# Fitting a nanobody to a charged face of eIF6

This site on eukaryotic translation initiation factor 6 (eIF6) posed a problem of mixed chemistry. Acidic and basic side chains lay side by side across helices, a strand and loops, with only a few hydrophobic residues among them. A binder had to cover that scattered nonpolar surface without stranding the charges around it. All structures and binding effects described here were computed, and none was measured.

Target sequence: MALRCQFESCNDIGVFTKLTNAYCLVGIGATANFYSLIEAELAEVIPVIHCTIGGLRIVGRCTVGNRHGLLVPESTTDLELQHIRNSLPDSVDIRRVDERLSALGNVIAVNDHVALVHAEISQATEKALVEVLKVEVFRMSLGQHALIGSTTDP

Starting nanobody: QVQLVESGGGLVQAGGSLRLSCAVSGRTSLVFGSGWFRQAPGKEREFVATIRYSDGRTLYADSVKGRFTISRDTAKNMVFLQMNSLKIEDTALYYCAVVLRLTAKLPTSESEYDYWGQGTQVTVSS

Residues are numbered sequentially along each chain, without an antibody numbering scheme. At the start, the nanobody's CDR1 lay near target Glu74 and Arg96, CDR2 met the helix carrying Gln82, and CDR3 ran against the strand from Asp93 to Arg95. Each candidate was made from the working design, the best so far, and compared with it. All mutations were in the binder.

## 1. Leu100Phe and Leu102Phe

In CDR3, Leu100 rested against target Arg95. Leu102 contacted target Leu81, Arg85 and Ile94, and its backbone hydrogen-bonded to the latter two. Replacing both with phenylalanine was predicted to be severely damaging. No reliable binding mode emerged. The rings may have crowded the loop, but their effects could not be separated.

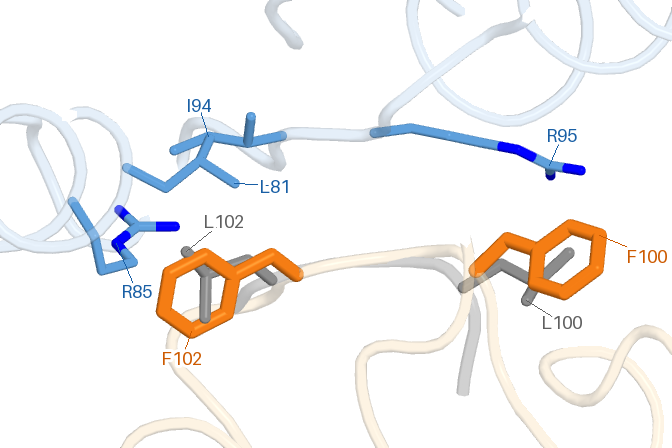
Leu100Phe and Leu102Phe near target Leu81, Arg85, Ile94 and Arg95, with old side chains gray, new ones orange and target residues blue. The close-ups each come from a single predicted structure, whose polar contacts are dashed; the description keeps to bonds found in a majority of the models.

## 2. Leu102Tyr

Here tyrosine alone replaced the leucine lying between the target's Leu81–Arg85 helix and Ile94. The mutation was expected to reduce affinity, and the starting sequence remained the working design. The complex could not be modelled with confidence, but a broad, rigid ring plausibly fitted this space less well than leucine.

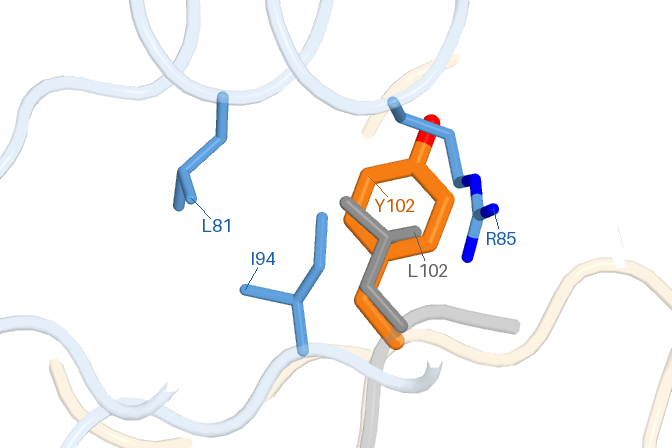
Leu102Tyr with target Leu81, Arg85 and Ile94.

## 3. Phe32Leu

Phe32 in CDR1 sat against target Leu81, Arg95 and Arg96. Leucine there was predicted to be advantageous, and this became the working design. It only grazed those three residues and target Ile94, while binder Leu30 lost contact with target Glu74. The sparser contacts did not explain the gain, though an aliphatic chain may have been easier to accommodate than the ring.

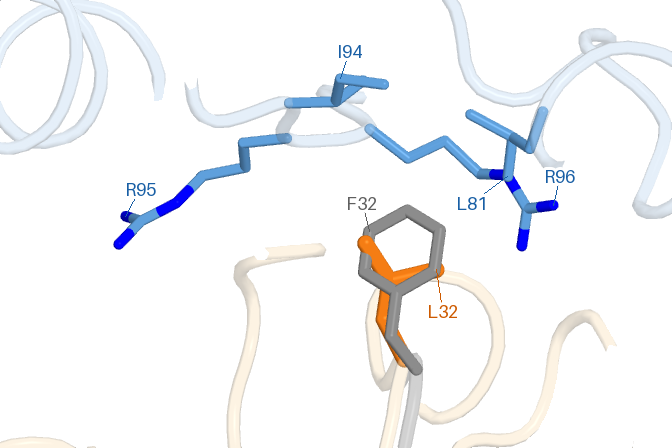
Phe32Leu with target Leu81, Ile94, Arg95 and Arg96.

## 4. Ser54Lys

Ser54 in CDR2 touched target Gln82 and hydrogen-bonded to it. With lysine in its place, affinity was expected to fall sharply. The nanobody had no dependable placement, so the cause was uncertain. Losing the hydrogen bond while bringing a positive charge toward target Arg85 could have been costly.

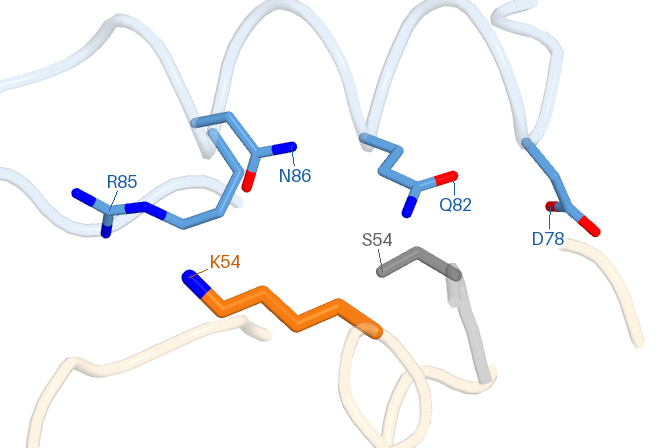
Ser54Lys with target Asp78, Gln82, Arg85 and Asn86.

## 5. Arg52Lys and Leu102Val

Arg52 in CDR2 brushed target Gln82 and Arg85, while Leu102 bridged target Leu81, Arg85 and Ile94. Shortening both, to lysine and valine respectively, was predicted to be highly damaging. No trustworthy complex resulted. Valine may have lacked the reach to span helix and strand, although the lysine could also have contributed.

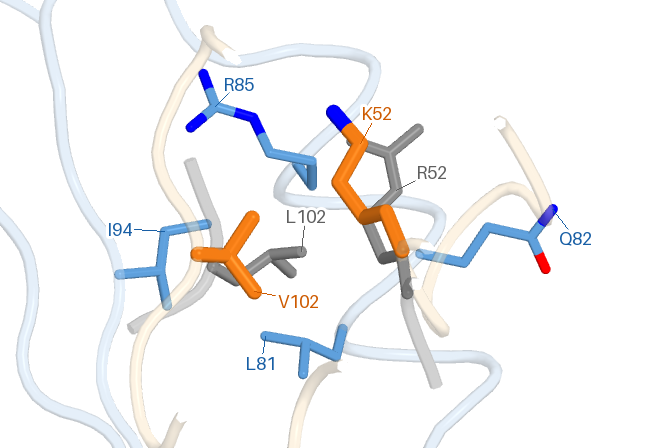
Arg52Lys and Leu102Val with target Leu81, Gln82, Arg85 and Ile94.

## 6. Ser54Leu and Asp55Asn

Both CDR2 residues contacted target Gln82, the serine with a hydrogen bond. Together, leucine at 54 and asparagine at 55 were expected to enhance affinity, and both were carried forward. Leu54 settled against target Asp78 and Leu81, Asn55 made no lasting target contact, and binder Leu30 regained target Glu74. Covering the helix's nonpolar surface may have outweighed the lost hydrogen bond, but removing a negative charge near target Asp78 might also have helped.

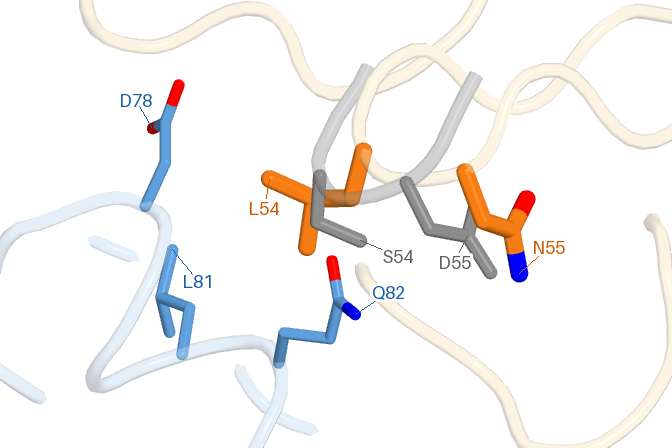
Ser54Leu and Asp55Asn with target Asp78, Leu81 and Gln82.

## 7. Leu54Ile and Leu100Pro

Leu54 lay against target Asp78 and Leu81, and Leu100 against target Arg95. The combination of isoleucine and proline was predicted to be damaging. Both kept those contacts, and Ile54 added target Gln82. However, binder Arg101 lost its salt bridge to target Asp93 and moved near the like charge of target Arg95. Proline may have reshaped CDR3, though neither mutation was tested alone.

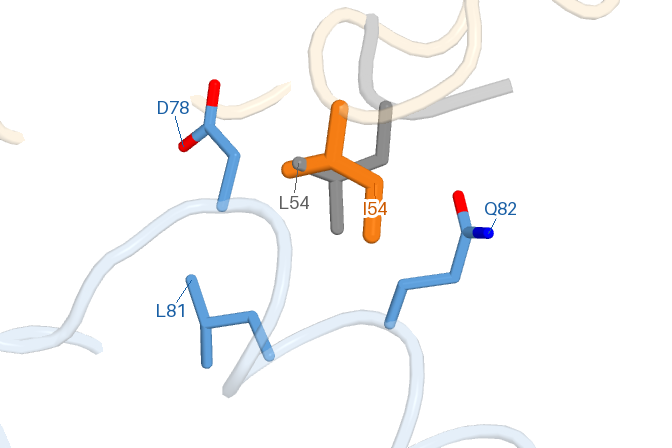
Leu54Ile with target Asp78, Leu81 and Gln82.

## 8. Leu54Thr and Leu102Asn

Polar residues replaced two leucines: Leu54, against target Asp78 and Leu81, and Leu102, now against target Arg85 and Ile94. A large reduction in affinity was expected. The model gave no convincing bound arrangement. Lost hydrophobic contact at either position, or both, was a reasonable explanation.

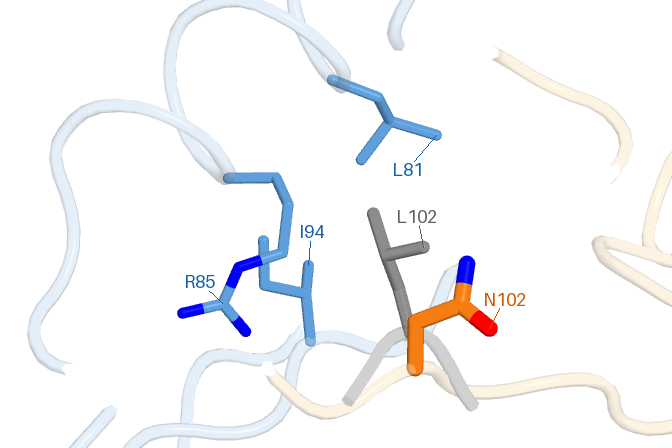
Leu102Asn, with the variant laid onto the earlier design's pose, beside target Leu81, Arg85 and Ile94.

## 9. Arg27Leu

Arg27 in CDR1 formed salt bridges with target Glu74 and Asp98, although it also lay near the target's Arg100. Leucine was predicted to be strongly damaging. It retained only a glancing contact with Asp98. The two salt bridges were evidently worth much more than any relief from the neighbouring positive charge.

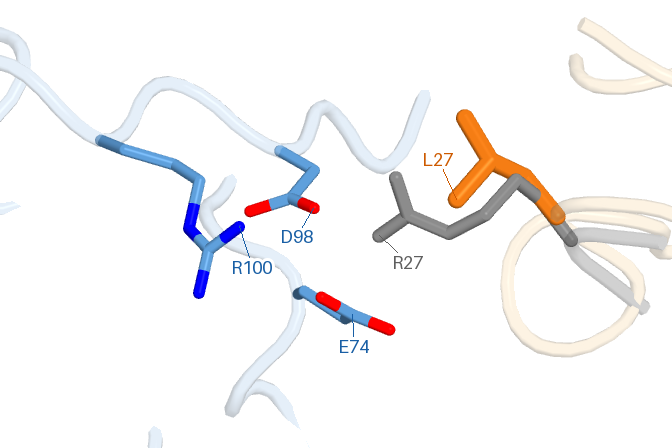
Arg27Leu with target Glu74, Asp98 and Arg100.

## 10. Leu102Tyr

Tyrosine was tried again, now alongside the adopted CDR1 and CDR2 mutations, replacing a leucine that contacted target Arg85 and Ile94. It was again expected to reduce affinity. Both backbone hydrogen bonds survived, and the ring lay against target Leu81 and Arg85, but the close fit with Ile94 was gone. This suggested that side-chain shape mattered even with the backbone held in place.

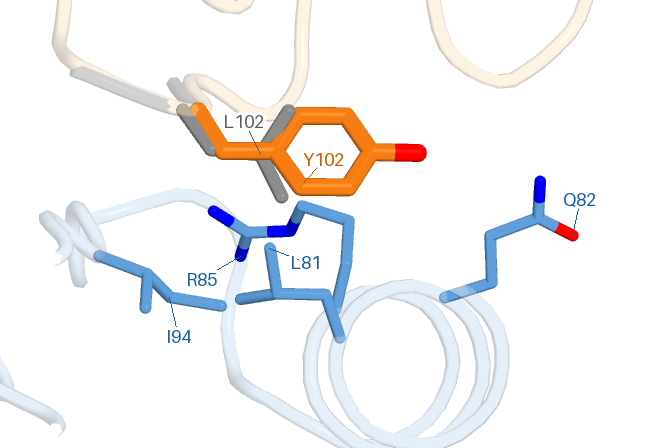
Leu102Tyr with target Leu81, Gln82, Arg85 and Ile94.

## 11. Leu100Lys

Leu100's one partner was target Arg95. Lysine was predicted to be tolerated, with no clear gain, so the working design kept leucine. The lysine still lay along Arg95 despite their like charges. Its methylene chain probably stood in for leucine, with enough flexibility to limit repulsion.

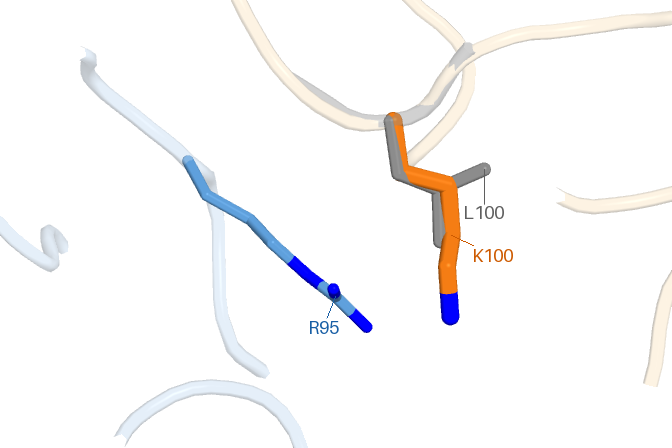
Leu100Lys with target Arg95.

## 12. Leu102Arg and Thr103Asn

Leu102 contacted target Arg85 and Ile94, and its CDR3 neighbour Thr103 touched target Asp93. Changing them to arginine and asparagine was expected to reduce affinity greatly. The binding mode became uncertain. A positive charge in a hydrophobic spot beside Arg85 seemed the likelier culprit, but the asparagine's share was unknown.

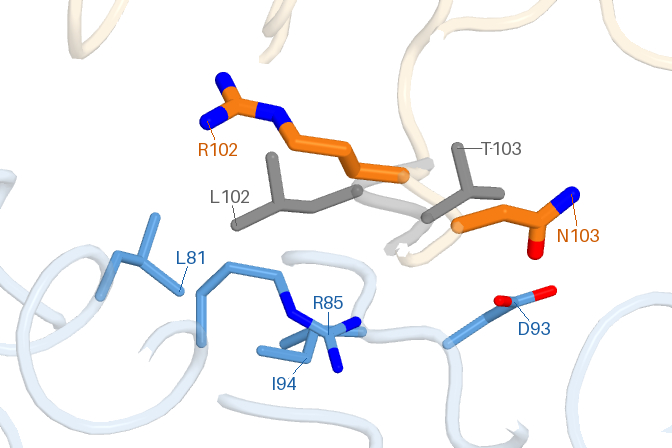
Leu102Arg and Thr103Asn, with the variant laid onto the earlier design's pose, beside target Leu81, Arg85, Asp93 and Ile94.

## 13. Asp114Leu

Asp114 in CDR3 sat near another negative charge, target Glu131. Leucine was predicted to be tolerated, leaving affinity about the same, and was not adopted. It made only faint contact with target Arg95, Lys127 and Glu131. At this edge of the interface, water may already have screened the repulsion.

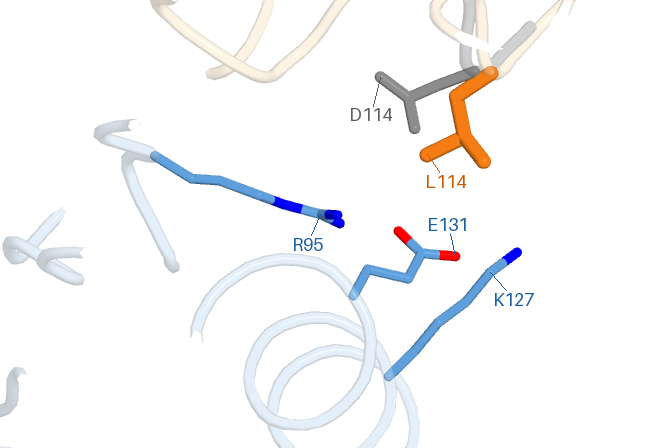
Asp114Leu with target Arg95, Lys127 and Glu131.

## 14. Leu100Ile

This candidate exchanged the leucine against target Arg95 for its isomer. The prediction was that it would be severely damaging. Ile100 still contacted Arg95, but binder Arg101 lost its salt bridge to target Asp93, as it had in the proline-containing candidate. Branching next to the backbone may have distorted the loop in a way that leucine and lysine did not.

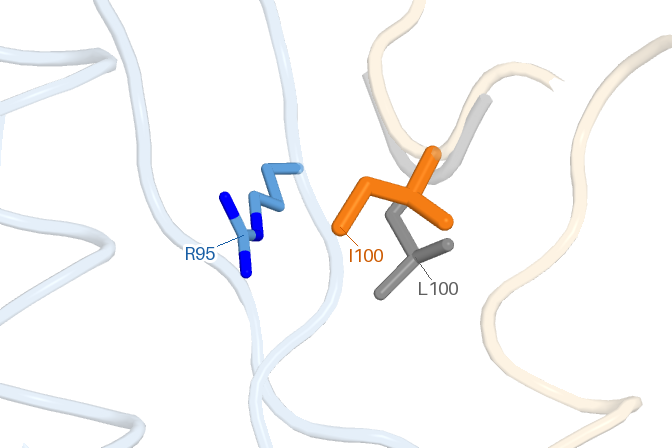
Leu100Ile with target Arg95.

## 15. Leu30Tyr and Leu54Glu

Leu30 in CDR1 rested on target Glu74 and Arg96, and Leu54 on target Asp78 and Leu81. Tyrosine and glutamate together were expected to reduce affinity markedly. No credible complex was obtained. Glutamate could have been repelled by Asp78, or tyrosine could have crowded CDR1, and the result did not distinguish them.

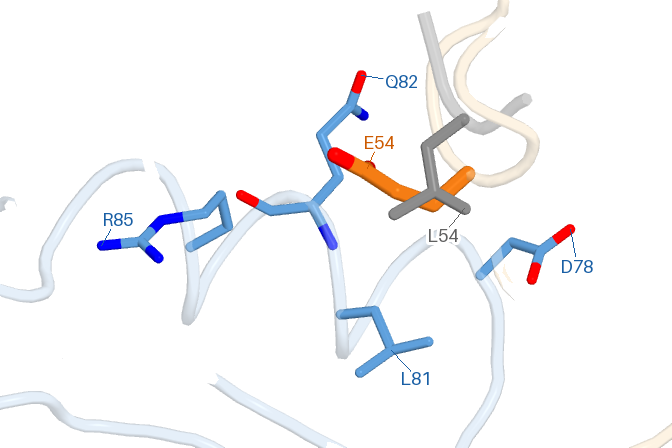
Leu54Glu with target Asp78, Leu81, Gln82 and Arg85.

## 16. Leu32Met

Leu32 in CDR1 made only light contact with target Leu81, Ile94 and Arg96. Methionine was expected to enhance affinity substantially, and it entered the working design. Met32 nestled against Leu81 and Arg96. Its flexible, unbranched chain apparently reached surface that leucine only skimmed, without the rigid bulk of the original phenylalanine.

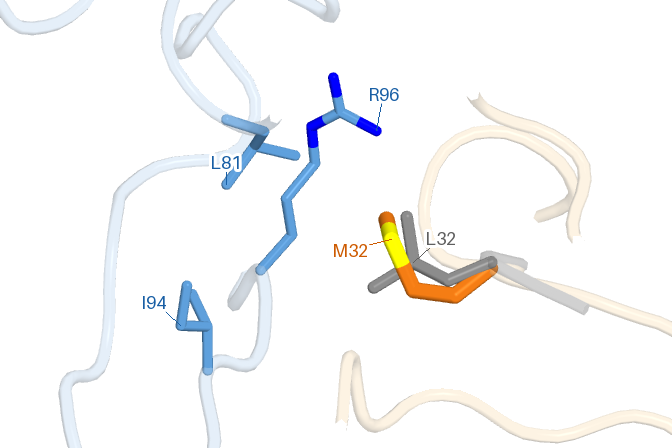
Leu32Met with target Leu81, Ile94 and Arg96.

## 17. Leu100Met and Leu102Arg

Leu100 lay against target Arg95, and Leu102 against target Leu81, Arg85 and Ile94. Methionine and arginine at these positions were predicted to be very damaging, and the working design stood. The nanobody could not be placed reliably. Since unbranched lysine had been tolerated at 100, suspicion fell on the arginine, although it was never tested alone.

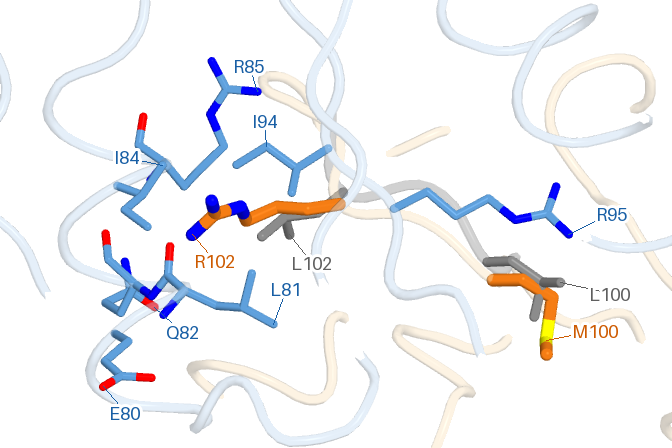
Leu100Met and Leu102Arg, with the variant laid onto the earlier design's pose, near target Leu81, Arg85, Ile94 and Arg95.

## The final design and what the target favors

The best design was candidate 16, which differed from the start by Phe32Met, Ser54Leu and Asp55Asn. Its interface was modelled with confidence, and its predicted binding was far better than the starting nanobody's.

Final nanobody: QVQLVESGGGLVQAGGSLRLSCAVSGRTSLVMGSGWFRQAPGKEREFVATIRYLNGRTLYADSVKGRFTISRDTAKNMVFLQMNSLKIEDTALYYCAVVLRLTAKLPTSESEYDYWGQGTQVTVSS

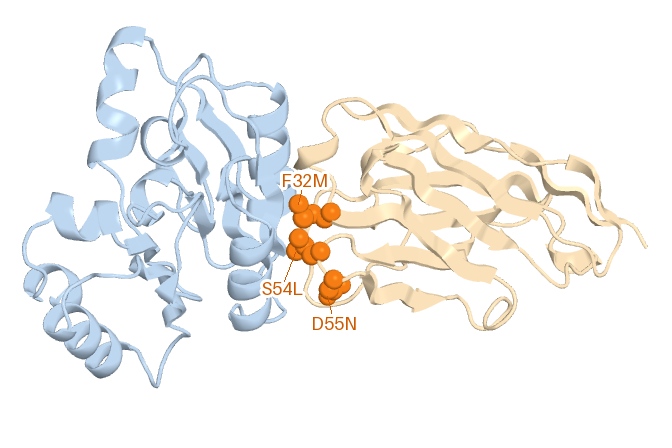
The final complex, with the target pale blue, the binder pale orange and the side chains that differ from the start as orange spheres.

The predictions favored a hydrophobic cluster around target Leu81, built from binder positions 32, 54 and 102. Methionine did best at 32. Leucine, introduced together with Asn55, suited 54, where lysine alone fared badly. Every candidate that replaced Leu102 lost ground, though only tyrosine was tested singly. That leucine spanned helix and strand while its backbone hydrogen-bonded to target Arg85 and Ile94.

Around this cluster, the favored designs paired arginines with acids: binder Arg27 with target Glu74 and Asp98, and binder Arg101 with target Asp93. Binder Ser29 and Leu30 also held target Glu74 and Arg96. Binder position 100 accepted leucine or lysine against target Arg95, and removing the charge at binder 114 brought no clear benefit.

The predictions argued against aromatic rings at binder positions 32 and 102, charged residues in the cluster, isoleucine and probably proline at 100, and any mutation that sacrificed the salt bridges.